Researcher: How does a small helical binder cover a surface where greasy and aromatic side chains lie among charged ones, which are costly to pull out of water? The target is a C40 family peptidase from Paenibacillus.

Its sequence is: MIDTAISYLGTPYVYGSNRLEPSSFDCSDFTRWVYLYALGMDLPWDAKNQAAYVDALSKRKYRDISKARRGDLLFFTSFRGNRAADYAGLDASQKPISHMGIYLGDGKIIHSASKKTGGVRIDQIFEKHLQYRFILGGGILD

The starting minibinder is: NKRSLRRRLERLRKRNRKAFKRFMKALKAASKKSPKAKEEIIENYKESLKKYRKEMRKVLKKLKQ

Structure prediction before any mutation:
Amino acid sequence: MIDTAISYLGTPYVYGSNRLEPSSFDCSDFTRWVYLYALGMDLPWDAKNQAAYVDALSKRKYRDISKARRGDLLFFTSFRGNRAADYAGLDASQKPISHMGIYLGDGKIIHSASKKTGGVRIDQIFEKHLQYRFILGGGILD
Amino acid sequence: NKRSLRRRLERLRKRNRKAFKRFMKALKAASKKSPKAKEEIIENYKESLKKYRKEMRKVLKKLKQ
């Protein structure tokens, strides 16, 4: 599964991309295709519903990112800035799921980030804004 | 041929989408009743997912050939 995800590095970001022919991905299309192709697991069609899937079905879901293990789905709220203060004082209703990816271990995530960032890429969660945006994670392989 | 397999793949994905929507509705209703009702909905859906995954893997195996 992870090898399949890595094989898509550099794939362009396209919102609502064709999930039957992986020439381009948005964030939820990427995770959906990787799990489908590698494992035959057809995850729900968008990030919000994939988060609901994890919340309902995962035996190992968490809101503390330090519990993340390689292969887990990670879900994030919208970008508000690069500082912790930009996310301070927000309640759950102010933090909708807007982005996701697959945890690689060692603070690394593989995801289809955005058109501006070059599509499928590996980023460090704790060097950038993603650490402040984390909402939910979990494994779905069990 | 691959066109037929891709159409079968699309039909399977549409069925799974509808099944997930029904599951989430049933789960919400069961959660209001009891933890036992919730667990039963989850276990039933997990069994249906196992059957769906087997069928999906067969189609994907042929598409990869």

Modeller: The binder meets that surface with two helices. All structures here, and all verdicts on binding, are computed rather than measured. Each mutant is compared with the baseline, the best design so far.

Researcher: Binder I42, in helix 2, only grazes target A56 and L57. Does the mutant with I to F at position 42 gain or lose affinity?

Modeller: It is predicted to lose a great deal, and no reliable bound arrangement emerges. There may be too little room for a rigid ring, though such light contacts leave the cause uncertain.

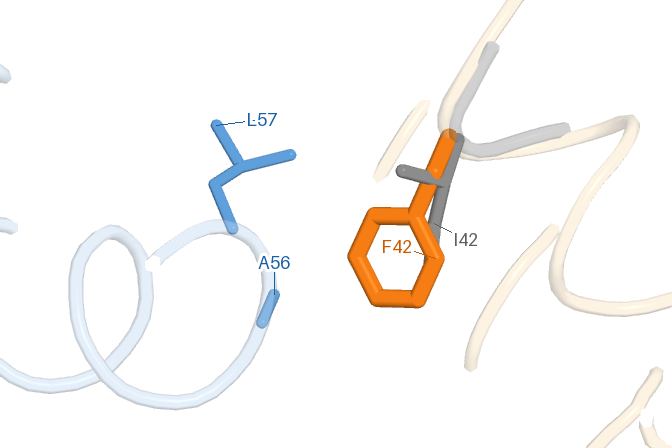
I to F at position 42, laid onto the baseline pose, with the old side chain gray, the new one orange and target A56 and L57 blue. Only one of the repeated predictions is pictured each time, with dashes for its possible hydrogen bonds; the discussion ignores those that don't recur across predictions.

Researcher: Binder F20, in helix 1, rests against target P44, W45, N49 and Y53. With F to L at position 20, should we expect improvement?

Modeller: No, expect no meaningful change. Leucine keeps target P44 and Y53. Binder F23 and M24 gain contacts on this patch, perhaps compensating, while binder R13, N16 and R17 lose some with target D42 and W45.

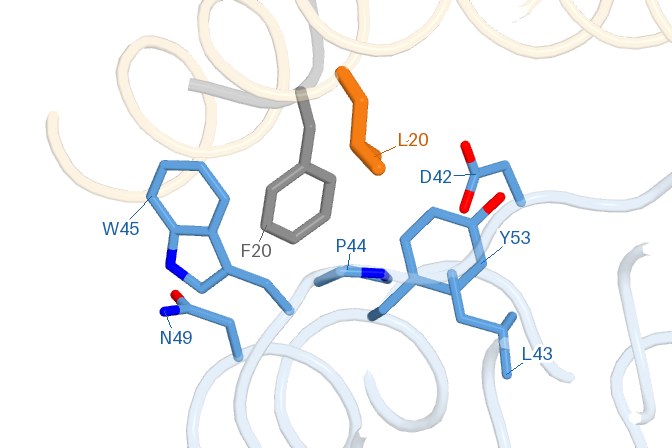
F to L at position 20, with target D42, P44, W45, N49 and Y53.

Researcher: Binder K21, in helix 1, touches target W45. Binder K64, in helix 2, lies against target Y37 and hydrogen-bonds to its backbone. After K to A at position 21 and K to W at position 64, how well does it bind?

Modeller: Probably less well than before. Alanine makes no lasting contact, while tryptophan meets target W33, L36 and Y37 without the hydrogen bond. Either replacement could be responsible.

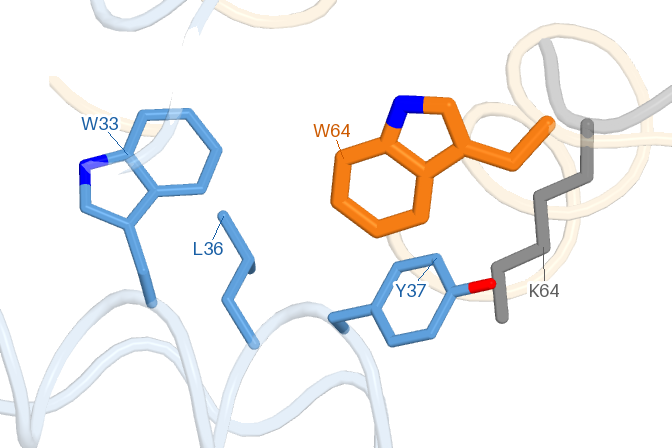
K to W at position 64, with target W33, L36 and Y37.

Researcher: Binder E10, in helix 1, touches target L20, and binder I42 skims target A56 and L57. Should E to G at position 10 with I to F at position 42 go into affinity maturation?

Modeller: No; the pair seems to undermine predicted binding severely, leaving no convincing placement. Glycine can destabilize a helix, but the phenylalanine alone already gives a large decline.

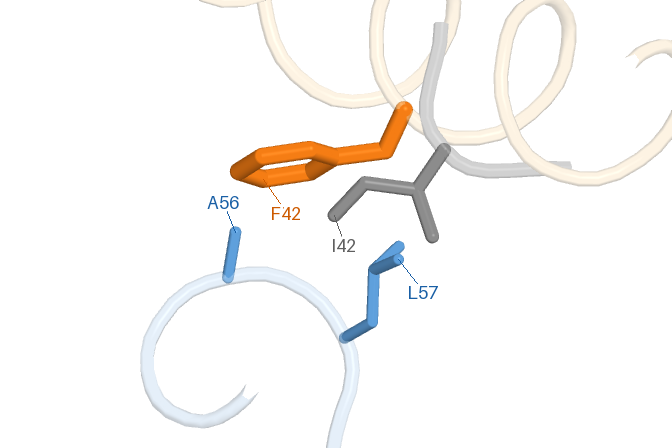
I to F at position 42, with target A56 and L57.

Researcher: Take E to H at position 10 alone, replacing that glutamate beside target L20. Is affinity gained or lost?

Modeller: Neither; predicted affinity is essentially unchanged. Histidine has no persistent target contact, which suggests that the glutamate contributes little.

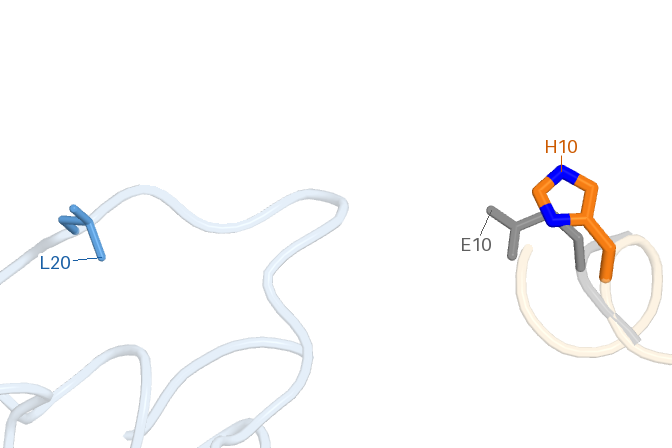
E to H at position 10, with target L20.

Researcher: Binder M56, in helix 2, lies over target L36 and G40. If we introduce M to H at position 56, should the binder improve?

Modeller: No, expect a steep decline, with no dependable docking. Flexible, nonpolar methionine can mould itself to a leucine and a glycine backbone, which a stiffer, more polar ring probably cannot.

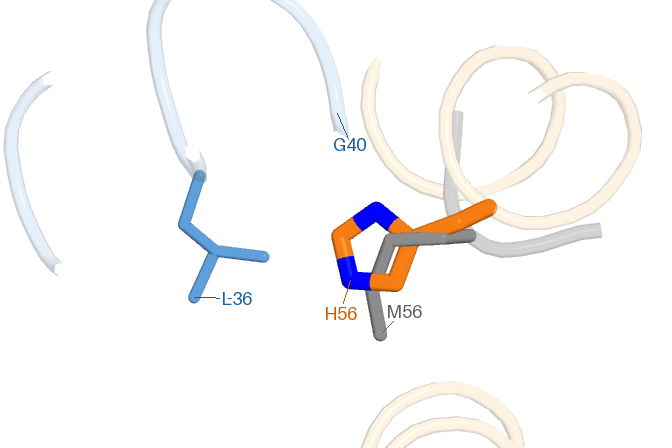
M to H at position 56, with target L36 and G40.

Researcher: Return to binder F20, against target P44, W45, N49 and Y53. How is binding after F to W at position 20?

Modeller: Probably about as good as before. Tryptophan keeps those partners, reaches target A52 and hydrogen-bonds to target N49. The patch appears roomy, but extra contacts bring no clear predicted gain.

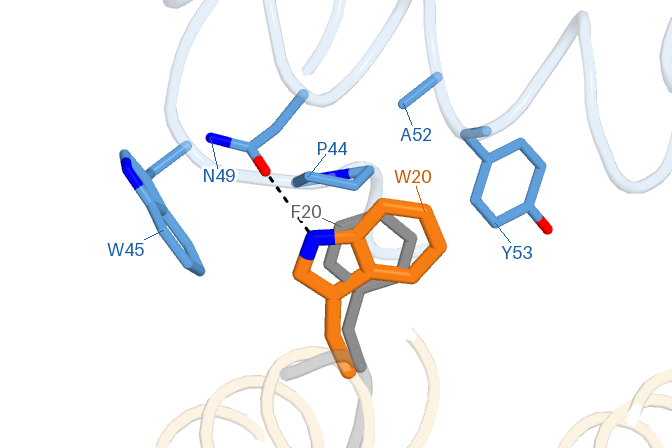
F to W at position 20, with target P44, W45, N49, A52 and Y53.

Researcher: Binder F23, in helix 1, sits against target A56 and L57. Does F to Y at position 23 belong in affinity maturation?

Modeller: No; it is predicted to damage binding badly, and the binder cannot be placed with confidence. Tyrosine adds just a hydroxyl, which may be stripped of water among nonpolar side chains that offer no hydrogen bond in return.

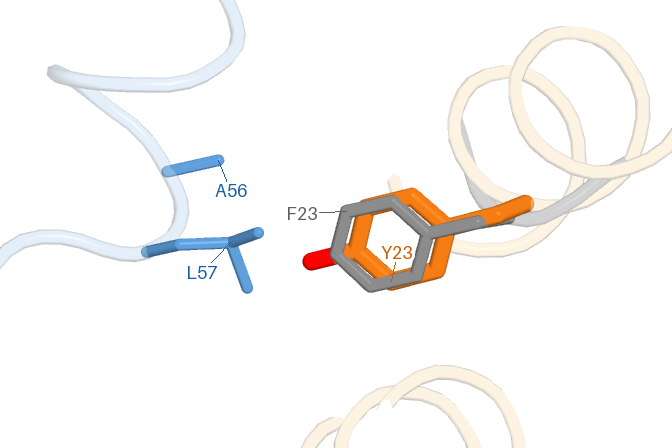
F to Y at position 23, with target A56 and L57.

Researcher: Tell me whether F to D at position 20, replacing the ring against target P44, W45, N49 and Y53, gains or loses affinity.

Modeller: It loses heavily in the prediction, with no credible complex. Since leucine and tryptophan both serve, this position probably needs hydrophobic bulk. Aspartate would remove that and bury a charge.

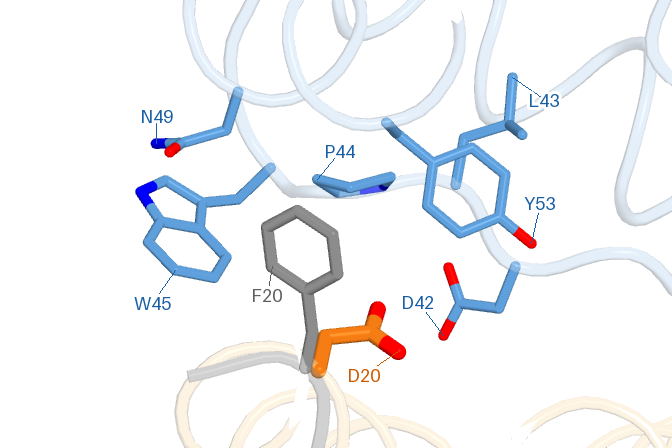
F to D at position 20, with target D42, P44, W45, N49 and Y53.

Researcher: Binder K64 touches target Y37 and bonds to its backbone. Should we expect improvement from K to N at position 64?

Modeller: No, expect much the same binding. The shorter asparagine holds no steady contact, so the lysine's hydrogen bond looks dispensable, perhaps because water readily substitutes near the binder's end.

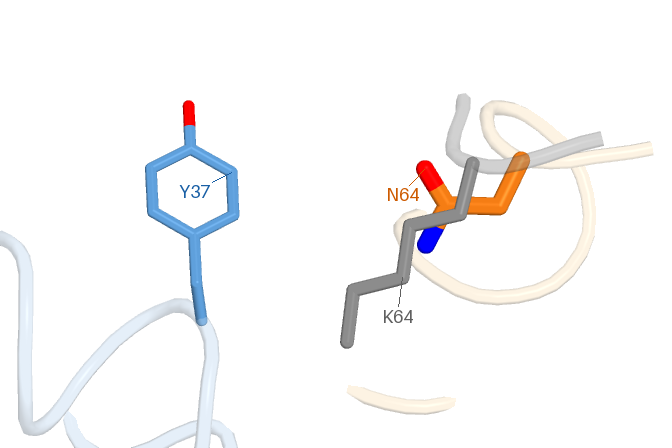
K to N at position 64, with target Y37.

Researcher: In helix 1, binder K21 touches target W45, and binder M24 just brushes target A52. After K to I at position 21 and M to I at position 24, how well does it bind?

Modeller: Probably less well. Both isoleucines keep the old contacts, so those do not explain it. Beta-branched side chains suit helices less well, which might contribute.

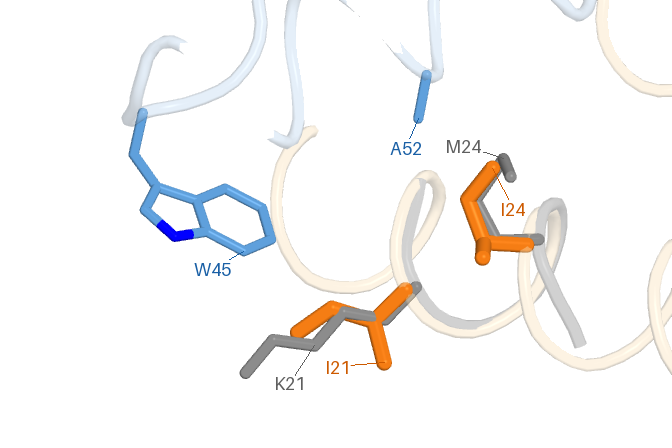
K to I at position 21 and M to I at position 24, with target W45 and A52.

Researcher: Binder K21 meets target W45, and binder L49, in helix 2, meets target Y53. Should K to E at position 21 with L to M at position 49 go forward?

Modeller: Optional; predicted binding seems unaffected. Glutamate still touches target W45, while methionine has no lasting contact. Position 21 apparently need not be positive, at least in this pairing. The starting design remains the baseline.

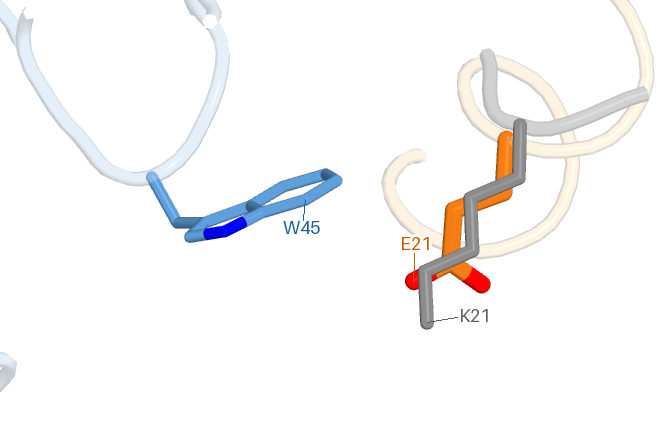
K to E at position 21, with target W45.

Researcher: In helix 2, binder K46 leans on target L57, and binder Y52 touches and hydrogen-bonds to target D42. Does K to R at position 46 with Y to F at position 52 gain or lose affinity?

Modeller: It gains predicted affinity, and both replacements enter the baseline. Arginine hydrogen-bonds to the backbone of target L57 and lies against target K59 despite their like charges. Phenylalanine stays against target D42 without the hydrogen bond, and binder R53 now nestles against target L39. The arginine may anchor the helix, but neither replacement is tried alone, so neither can take the credit.

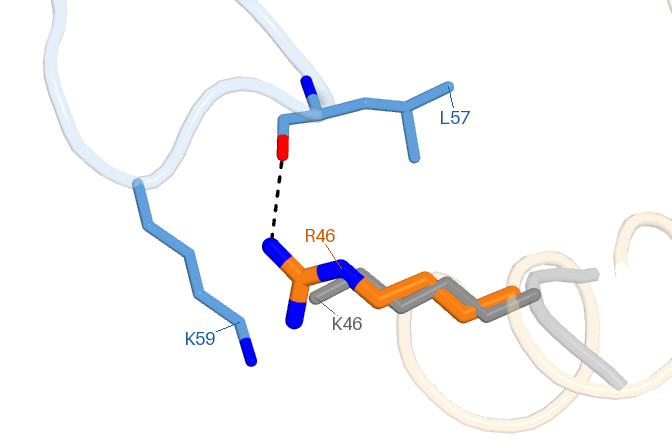
K to R at position 46, with target L57 and K59.

Researcher: Binder R46 now engages target K59 and the backbone of target L57. If we introduce R to Y at position 46, should we expect improvement?

Modeller: No, expect a large decline, so arginine stays. Tyrosine finds no steady partner. Lysine and arginine both reach the target here, suggesting that a long, flexible side chain fits better than a ring.

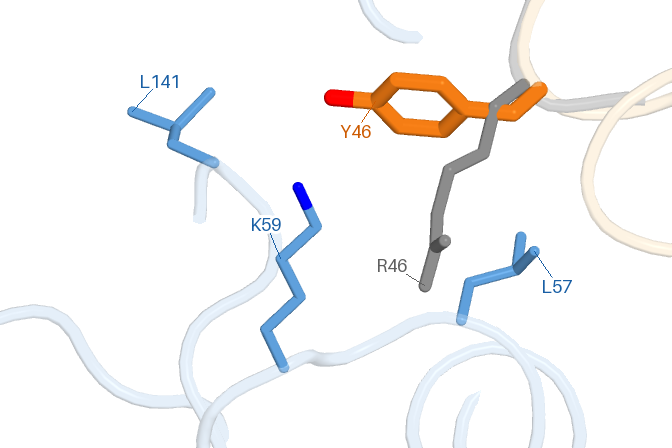
R to Y at position 46, with target L57, K59 and L141.

Researcher: Binder R17, in helix 1, rests on target W45. After R to D at position 17, how well does it bind?

Modeller: Probably better than before, and this becomes the baseline. Aspartate still touches target W45 and forms a salt bridge with target R32, which binder R13 now also contacts. Offering that target arginine an opposite charge likely outweighs the nearness of negative target D42.

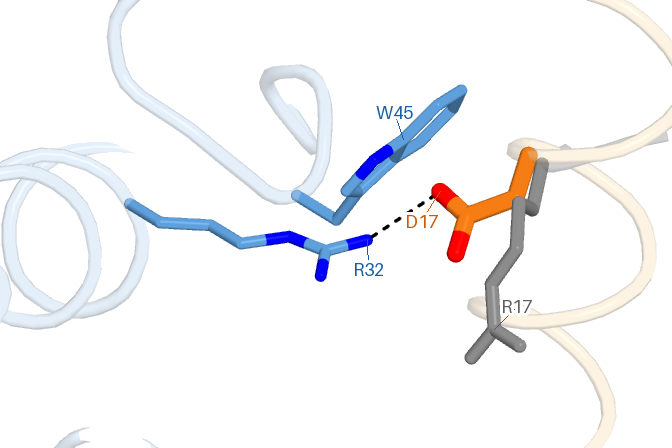
R to D at position 17, with target R32 and W45.

Researcher: In helix 1, binder F23 covers target A56 and L57, while binder L27 scarcely reaches that alanine. Should F to L at position 23 with L to F at position 27 go into affinity maturation?

Modeller: No; modelled binding suffers greatly. Leucine keeps only target L57, and the new phenylalanine merely grazes target A56. Binder I42 settles against target L57 and binder M56 against target D42, while binder R13 leaves target L36. A ring one turn along may be no substitute for the original, though the two replacements are not tested separately.

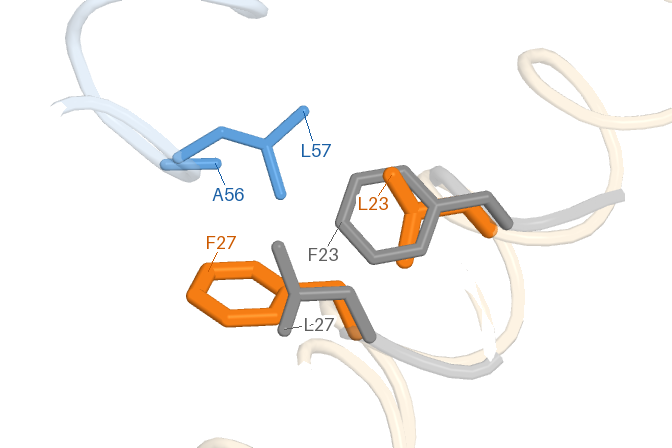
F to L at position 23 and L to F at position 27, with target A56 and L57.

Researcher: Which design is best overall?

Modeller: The one carrying R to D at position 17, K to R at position 46 and Y to F at position 52. It is predicted to bind far better than the start, with a confidently modelled interface.

Its sequence is: NKRSLRRRLERLRKRNDKAFKRFMKALKAASKKSPKAKEEIIENYRESLKKFRKEMRKVLKKLKQ

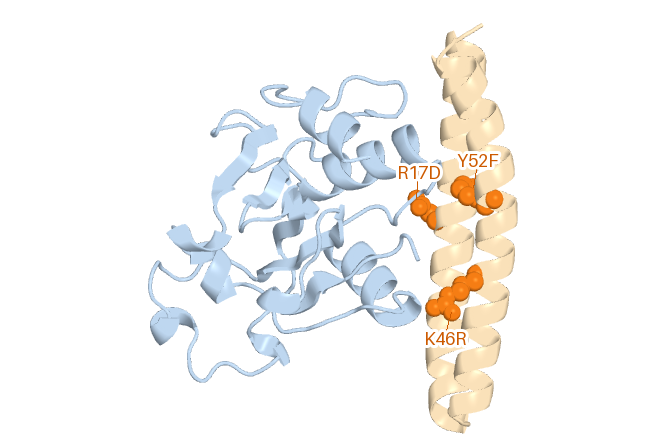
The final complex, with the target pale blue, the binder pale orange and the side chains that differ from the start as orange spheres.

Researcher: So what does this target want from a binder?

Modeller: The predictions favor nonpolar contact from both helices: phenylalanine at binder position 23 against target A56 and L57, methionine at 56 over target L36 and G40, and a sizeable hydrophobic residue at 20 against target P44 and Y53, where leucine, phenylalanine and tryptophan fare alike.

Around these, they favor aspartate at binder position 17 facing target R32, and arginine at 46 bonding to the backbone of target L57, together with phenylalanine at 52. Binder R13 and N16 hold target D42 in the model, though neither is varied. The contacts at binder positions 10 and 64 seem less important.

They argue against aspartate at binder position 20, an added hydroxyl at 23, histidine at 56, phenylalanine at 42, tyrosine at 46, and moving the ring from 23 to 27. Matching each patch's shape and polarity appears to matter more than simply touching more of the target.